Designing a minibinder for an actinomycete protein-tyrosine-phosphatase

The binder covers a mostly helical surface of this phosphatase, where nonpolar side chains lie beside a histidine, an aspartate and several arginines. All structures and binding effects described here are inferred by computation, not observed.

Target: MTVVTFVCRTNSGKSQMAAAVLRGLAVDGVRVHSAGTEPGDALNGLAVDALAERGYSVEGESPKPLTPELIDASDIVVFLGSEAEADLPEDVASERWVIVEPSSVGVDGAKRMALVLDHIEARVRRLSASLSA

Starting binder: MLEELKKMFEKMPKEVKNVLKTLVKEYLELLDEKFKEEIVKLISKRAKLSKEEAEKMIEVIIEEIKKEQ

Modelled complex:
């Protein structure tokens, strides 16, 4: 059993999307969590819509804190973006994904979120391939 | 055609160029073909280019990235 935890600042968008994608791939022996260093009040509606459009589920999910218990349960922690930081034990592997932020380039909110999700999917596909090896 | 695409890219707003470079850099790191397909669609729509022209634009952007190294 490999435990993967995705972390961003609010756990309302990027980390929820990454978790939903990896859960949707249903990789054998992989358990998925997500958390925030400063959890928000609710999931990002555009993120939820983008996930639903592609058949991913966030049923039962809400923003939640990155706790010491969750860190200790994790085999790998993946940070999304530069805003989330946490001290990790040496036996917890970590990666950092800087996800594209195209909001300033004239794409609308739904198309912007779709591009963010495309990027997250590509990163999750590579991660899942490494977990299946 | 490549010189015309290079001039077109150079004339794009700086923020647009930066986003496209970021996406192409990530494609080069990941080598994920589904991700490349989405970059092609974005370029085609934004620059009003055919699919083939958008693919060539990616080559132009790769060359610009190499100049930065």
């Amino acid at each position: 059993m490999t435990v993967v935890t995705f972390v961003c600042r609010t756990n309302s968008g990027k980390s929820q999307m990454a978790a939903a994608v990896l859960r949707g791939l249903a990789v054998d022996g992989v358990r998925v969590h997500s958390a925030g260093t400063e959890p928000g009040d609710a999931l990002n509606g555009l993120a939820v819509d983008a996930l639903a459009e592609r058949g991913y589920s966030v049923e039962g999910e809400s923003p939640k804190p990155l706790t010491p218990e969750l860190i200790d349960a994790s085999d790998i922690v993946v940070f999304l973006g530069s805003e989330a930081e946490a001290d990790l034990p040496e036996d917890v592997a970590s990666e950092r994904w800087v996800i594209v932020e195209p909001s300033s380039v004239g794409v609308d909110g739904a198309k912007r979120m779709a591009l963010v999700l495309d990027h997250i999917e590509a990163r999750v596909r590579r991660l899942s391939a490494s977990l299946s090896a | 055609m490549l010189e015309e695409l290079k001039k077109m890219f150079e004339k794009m707003p700086k923020e647009v160029k930066n986003v496209l470079k970021t996406l192409v850099k990530e494609y080069l790191e990941l080598l994920d073909e589904k991700f490349k397909e989405e970059i092609v669609k974005l370029i085609s729509k934004r620059a009003k280019l055919s699919k083939e022209e958008a693919e060539k634009m990616i080559e132009v952007i790769i060359e610009e990235i190499k100049k930065e190294q």

Residues numbered up to 69 are the binder's, and all higher numbers are the target's. Each mutant is made from, and compared with, the template, the best design so far.

1. Does L30T/R46P push affinity up or down? Prediction: far down. Leu30 on helix 2 rests against Ala122, Arg123 and Arg126, whereas the shorter threonine only grazes Ala122 and Arg126. Pro46 on helix 3 loses the arginine's hydrogen bond to the Val105 backbone. Either loss could contribute.

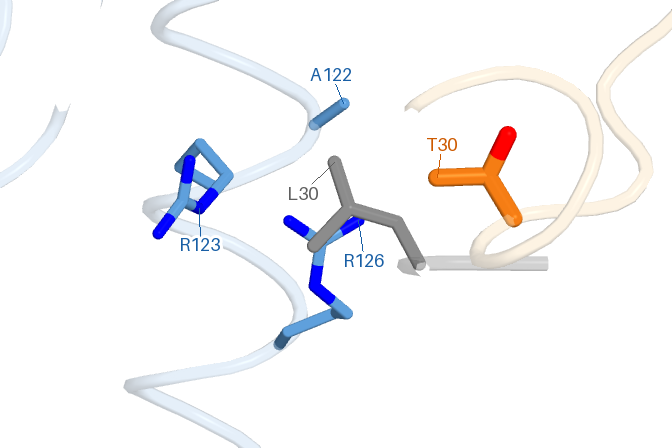
L30T near Ala122, Arg123 and Arg126, with the old side chain gray, the new one orange and target residues blue. Here and below, any dashes link polar atoms that lie close in one sampled model; the description keeps to bonds found in a majority of the models.

2. Is binding worse or better with L23F/L42I/K45S? Prediction: much worse, with no reliable bound arrangement. In the template, Leu23 meets Val100 and Leu115, Leu42 brushes Leu115, and Lys45 lies near the like-charged Lys111. Phenylalanine may be too bulky at 23, though its effect is not isolated.

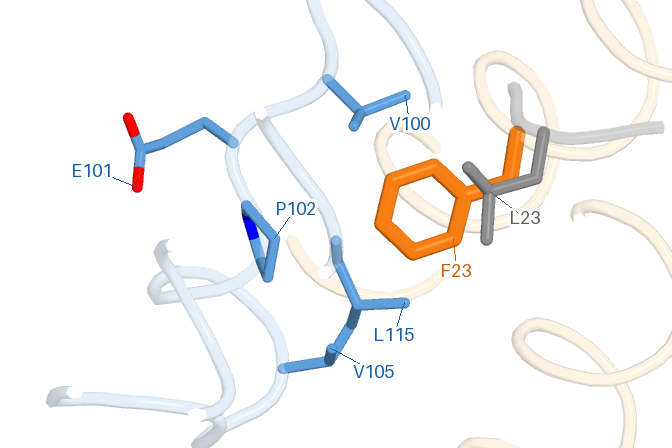
L23F near Val100, Pro102, Val105 and Leu115.

3. Does the E26T/E38H mutant bind more strongly or more weakly? Prediction: more weakly. His38 replaces a repulsion from Asp118 with a hydrogen bond. Thr26 still touches His119 but lacks the glutamate's hydrogen bond to it and salt bridge to Arg123. That loss probably dominates, even though Glu29 now pairs with Arg123.

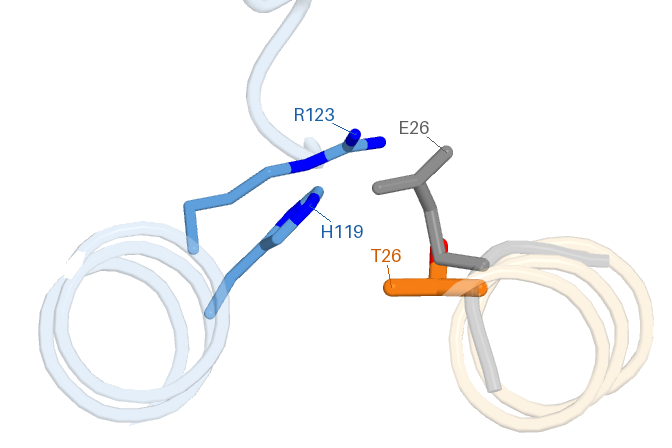
E26T beside His119 and Arg123.

4. Is F35L/E38K a gain or a loss for binding? Prediction: seemingly a heavy loss, and the binder cannot be placed with confidence. Lysine ought to complement Asp118, so suspicion falls on removing the Phe35 ring, which spans Asp118, His119 and Ala122 from helix 3.

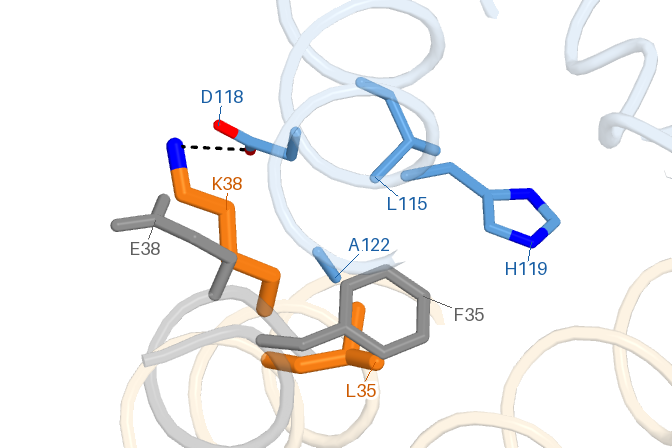
E38K and F35L near Leu115, Asp118, His119 and Ala122.

5. Which way does E29W/E38H move affinity? Prediction: sharply down, with no dependable complex. Tryptophan cannot keep the Glu29 salt bridge to Arg126 and may be hard to accommodate. His38 also appears in mutant 3, which does dock, hinting that the tryptophan or the combination is responsible.

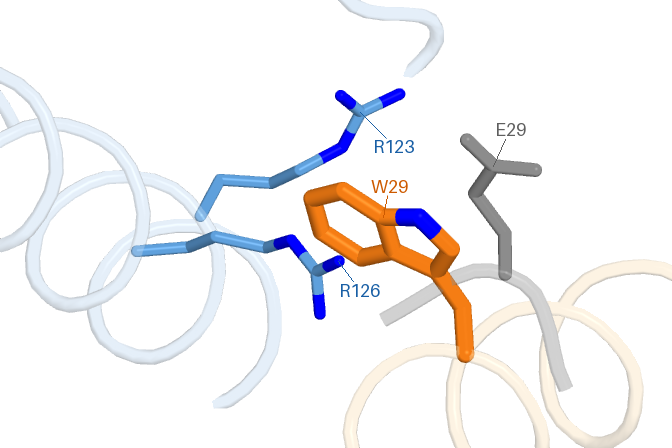
E29W beside Arg123 and Arg126.

6. Is binding worse or better with E29Q/E38S? Prediction: better. Gln29 gives up the salt bridge to Arg126 but keeps a backbone hydrogen bond with it. Ser38 hydrogen-bonds to Asp118 where glutamate set one negative charge against another, the likelier source of the gain. This mutant becomes the template.

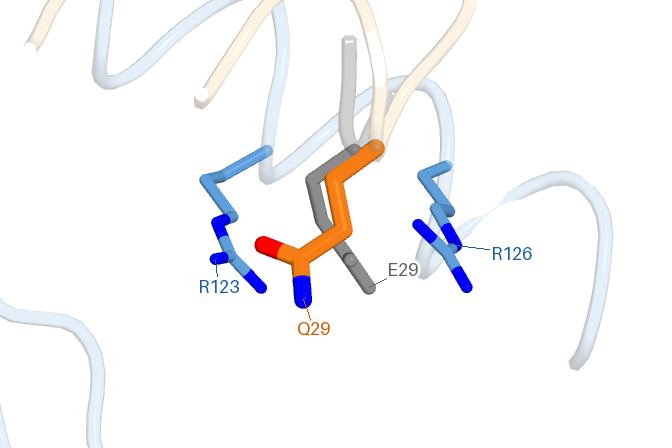
E29Q beside Arg123 and Arg126.

7. Stronger or weaker binding for V19E/S38E/A47L? Prediction: far weaker, with no credible placement. Glu19 puts a charge where valine meets nonpolar Pro102 and Val105, and Glu38 restores the acid near Asp118. Both plausibly hurt. Ala47 has no steady target contact to lose.

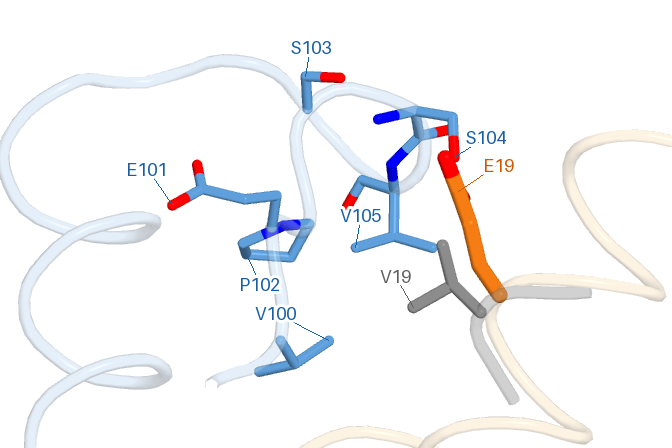
V19E, overlaid on the template's pose, near Val100, Pro102 and Val105.

8. Would you call L30D/D32M/F35Y a gain or a loss? Prediction: seemingly a large loss, leaving the bound position uncertain. All three original side chains touch Ala122. The changes put a charge into that nonpolar contact, remove the salt bridge from loop residue Asp32 to Arg125, and add a hydroxyl to the ring. Their effects cannot be separated.

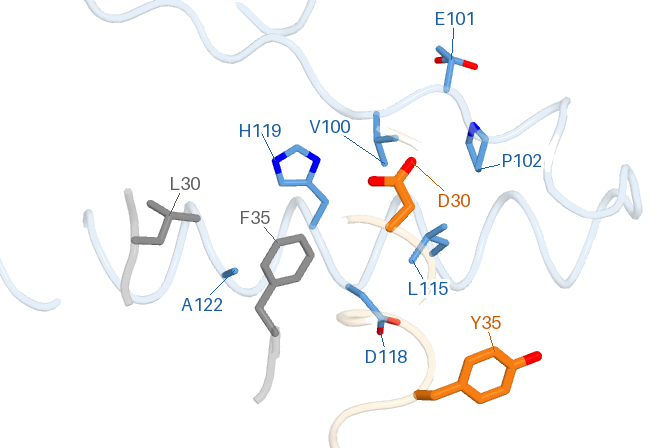
L30D and F35Y, overlaid on the template's pose, near Asp118, His119 and Ala122.

9. Does L23V/Q29Y/R46V send affinity up or down? Prediction: up. Val23 preserves the contact with Val100. Tyr29 lies against Arg123 and Arg126, keeping the backbone hydrogen bond to Arg126 and adding another. Val46 settles against Val105, which arginine only skims in the template, and Lys45 now reaches Val107. Better packing at both ends of the site probably helps, and all three changes enter the template.

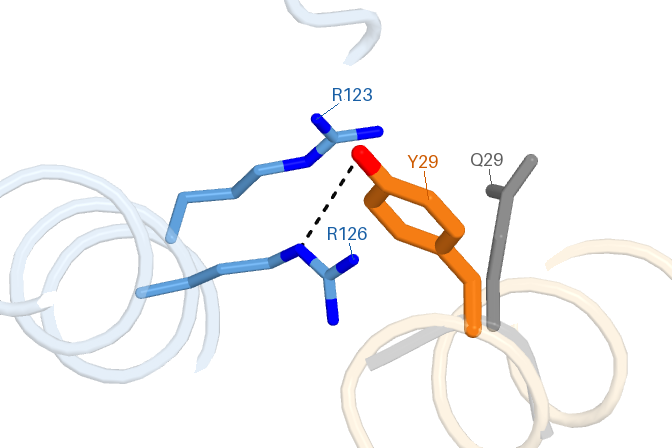
Q29Y beside Arg123 and Arg126.

10. Is binding worse or better with E15L/L42F? Prediction: neither; about unchanged. Residue 15 hardly reaches Ser104 in either form. Phe42 extends the leucine's Leu115 contact to Pro102, Val105 and Val107, but Val46 loses Val105, so the effects may cancel. The template stays.

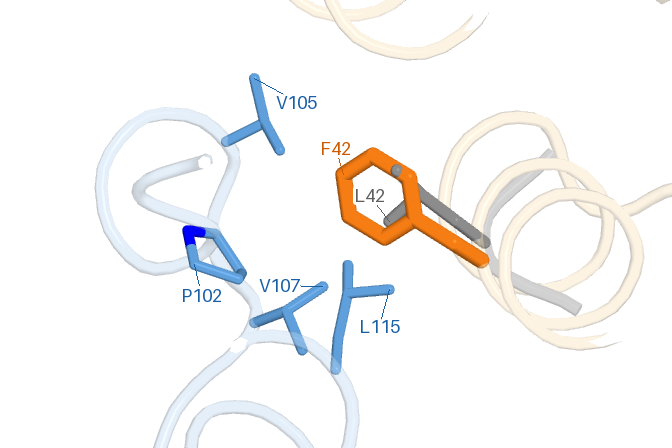
L42F among Pro102, Val105, Val107 and Leu115.

11. Pick the word for V23S/E26Q binding: stronger or weaker? Prediction: much weaker, and no trustworthy complex emerges. Serine is a small, polar substitute for the valine facing Val100, and neutral glutamine cannot form a salt bridge with Arg123. Helix 2 probably loses two supports at once.

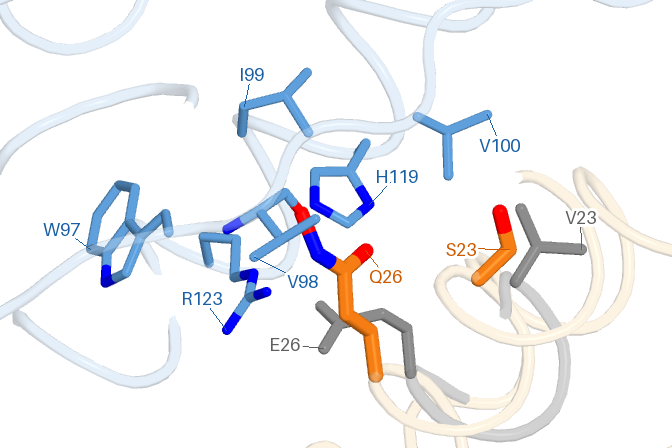
E26Q and V23S near Val100, His119 and Arg123.

12. Does L30F/F35Y amount to a gain or a loss? Prediction: seemingly a severe loss. Both residues keep their target partners, and Tyr35 adds Asp118. Nearby, however, Tyr29 parts from Arg123 and Asp32 from Ala122. The larger side chains may crowd this area, though the contacts hardly explain so steep a drop.

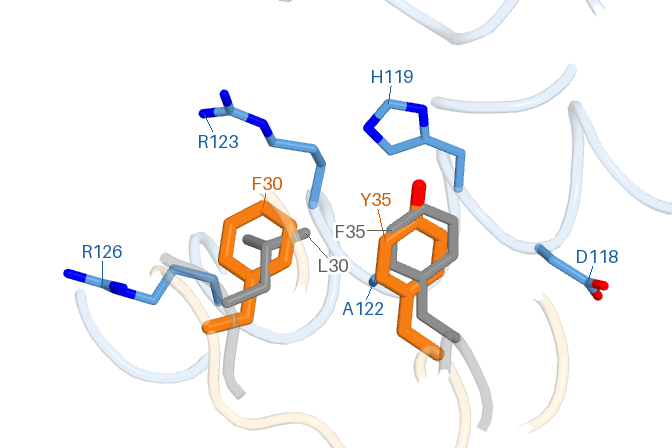
L30F and F35Y near Asp118, His119, Ala122, Arg123 and Arg126.

13. Does affinity rise or fall with V16L/E26Q? Prediction: it falls a long way. Leu16 keeps the valine's contact with Val105. Gln26 hydrogen-bonds to both His119 and Arg123, but the salt bridge goes, as do one Tyr29 hydrogen bond to Arg126 and the Val46 contact with Val105. Charge at 26 may matter beyond hydrogen bonding, although Leu16 could share the blame.

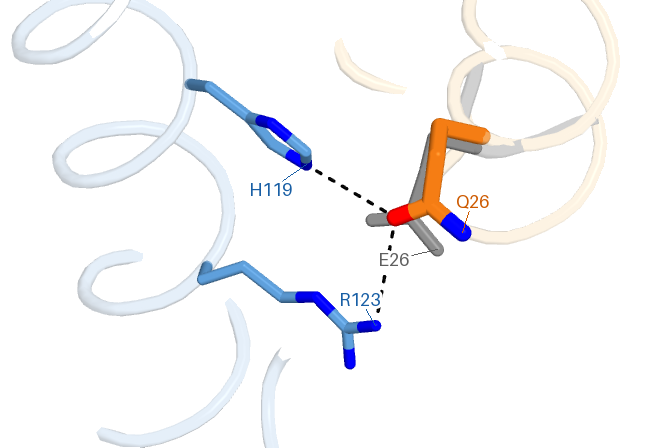
E26Q beside His119 and Arg123.

14. Is binding worse or better with V16G/Y29P? Prediction: far worse. Gly16 scarcely touches Val105. Pro29 retains the backbone hydrogen bond to Arg126 but loses the ring's contacts with both arginines. Glycine and proline may also unsettle helix 2.

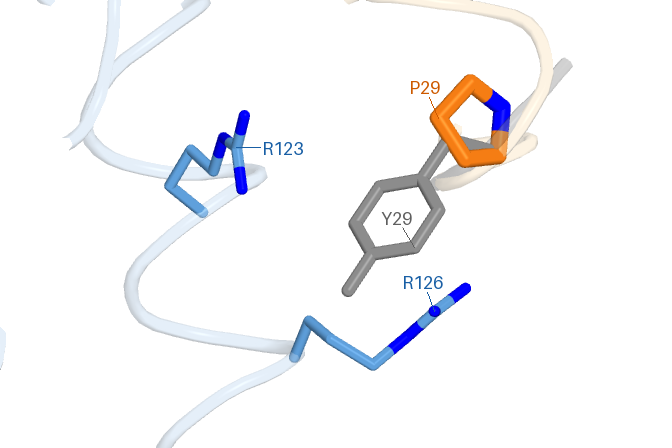
Y29P beside Arg123 and Arg126.

15. Stronger or weaker for E10K/N18E/Y29E? Prediction: neither; about equal. Positions 10 and 18 make no steady target contact before or after. Glu29 trades the ring's packing for salt bridges to Arg123 and Arg126, apparently an equivalent way to engage them. The template keeps tyrosine.

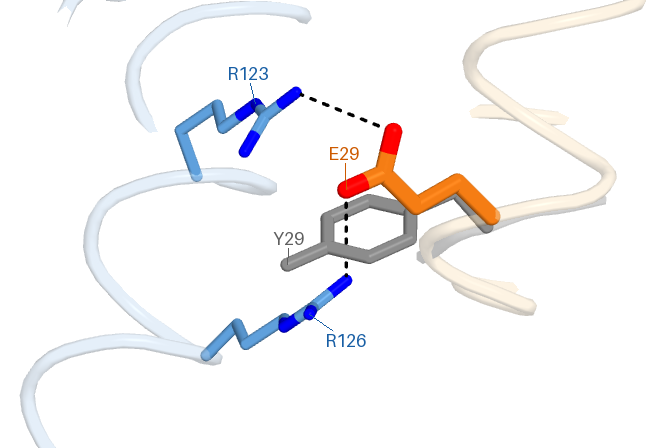
Y29E beside Arg123 and Arg126.

16. In your view, is E15K/K45P a gain or a loss? Prediction: seemingly a gain. Lys15 rests on Ser104, which glutamate only grazes. Pro45 gives up the Val107 contact but removes a positive charge near Lys111. Either change could be the helpful one, and both join the template.

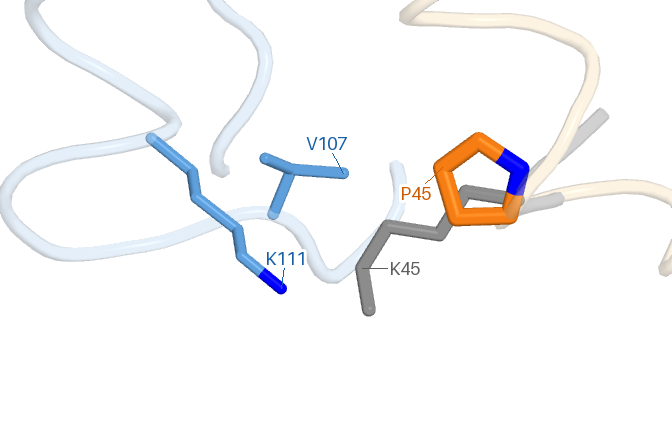
K45P near Val107 and Lys111.

17. Does E26S/F35Y push affinity up or down? Prediction: steeply down. Ser26 keeps a hydrogen bond to His119 but loses the Arg123 salt bridge, and Tyr29 also leaves Arg123. Tyr35 gains contact with Asp118 and a hydrogen bond to His119, which apparently cannot compensate.

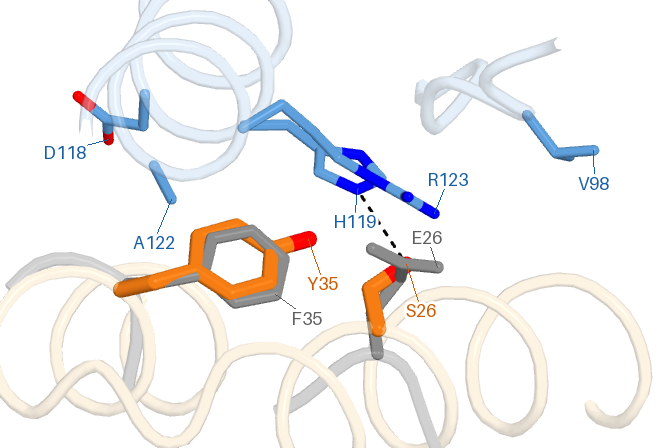
F35Y and E26S near Asp118, His119, Ala122 and Arg123.

The best design overall is mutant 16, which carries E15K/L23V/E29Y/E38S/K45P/R46V. It has a confidently modelled interface and is predicted to bind far better than the starting binder.

Final binder: MLEELKKMFEKMPKKVKNVLKTVVKEYLYLLDEKFKESIVKLISPVAKLSKEEAEKMIEVIIEEIKKEQ

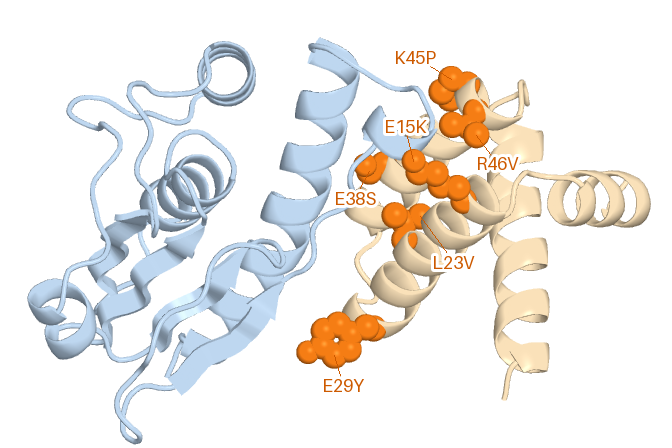
The final complex, with the target pale blue, the binder pale orange and side chains that differ from the start as orange spheres.

For this target, the predictions favor a central Glu26 that engages His119 and Arg123, with Leu30 and Phe35 covering Ala122 and Asp32 paired with Arg125. Every mutant altering 26, 30 or 35 fares worse, though always with another change present. Position 29 is more flexible, since tyrosine and glutamate serve about equally against Arg123 and Arg126. Opposite Asp118, position 38 seems best as a small, neutral hydrogen bonder such as serine.

Along the nonpolar stretch, the predictions favor valines at 16, 19 and 46 against Val105, valine or leucine at 23 against Val100, and leucine or phenylalanine at 42 against Leu115. At the edge, they favor Lys15 by Ser104 together with an uncharged Pro45 near Lys111. They argue against neutralizing 26, polar side chains at 19, 23 or 30, extra bulk at 23, 30 or 35, and an acid facing Asp118.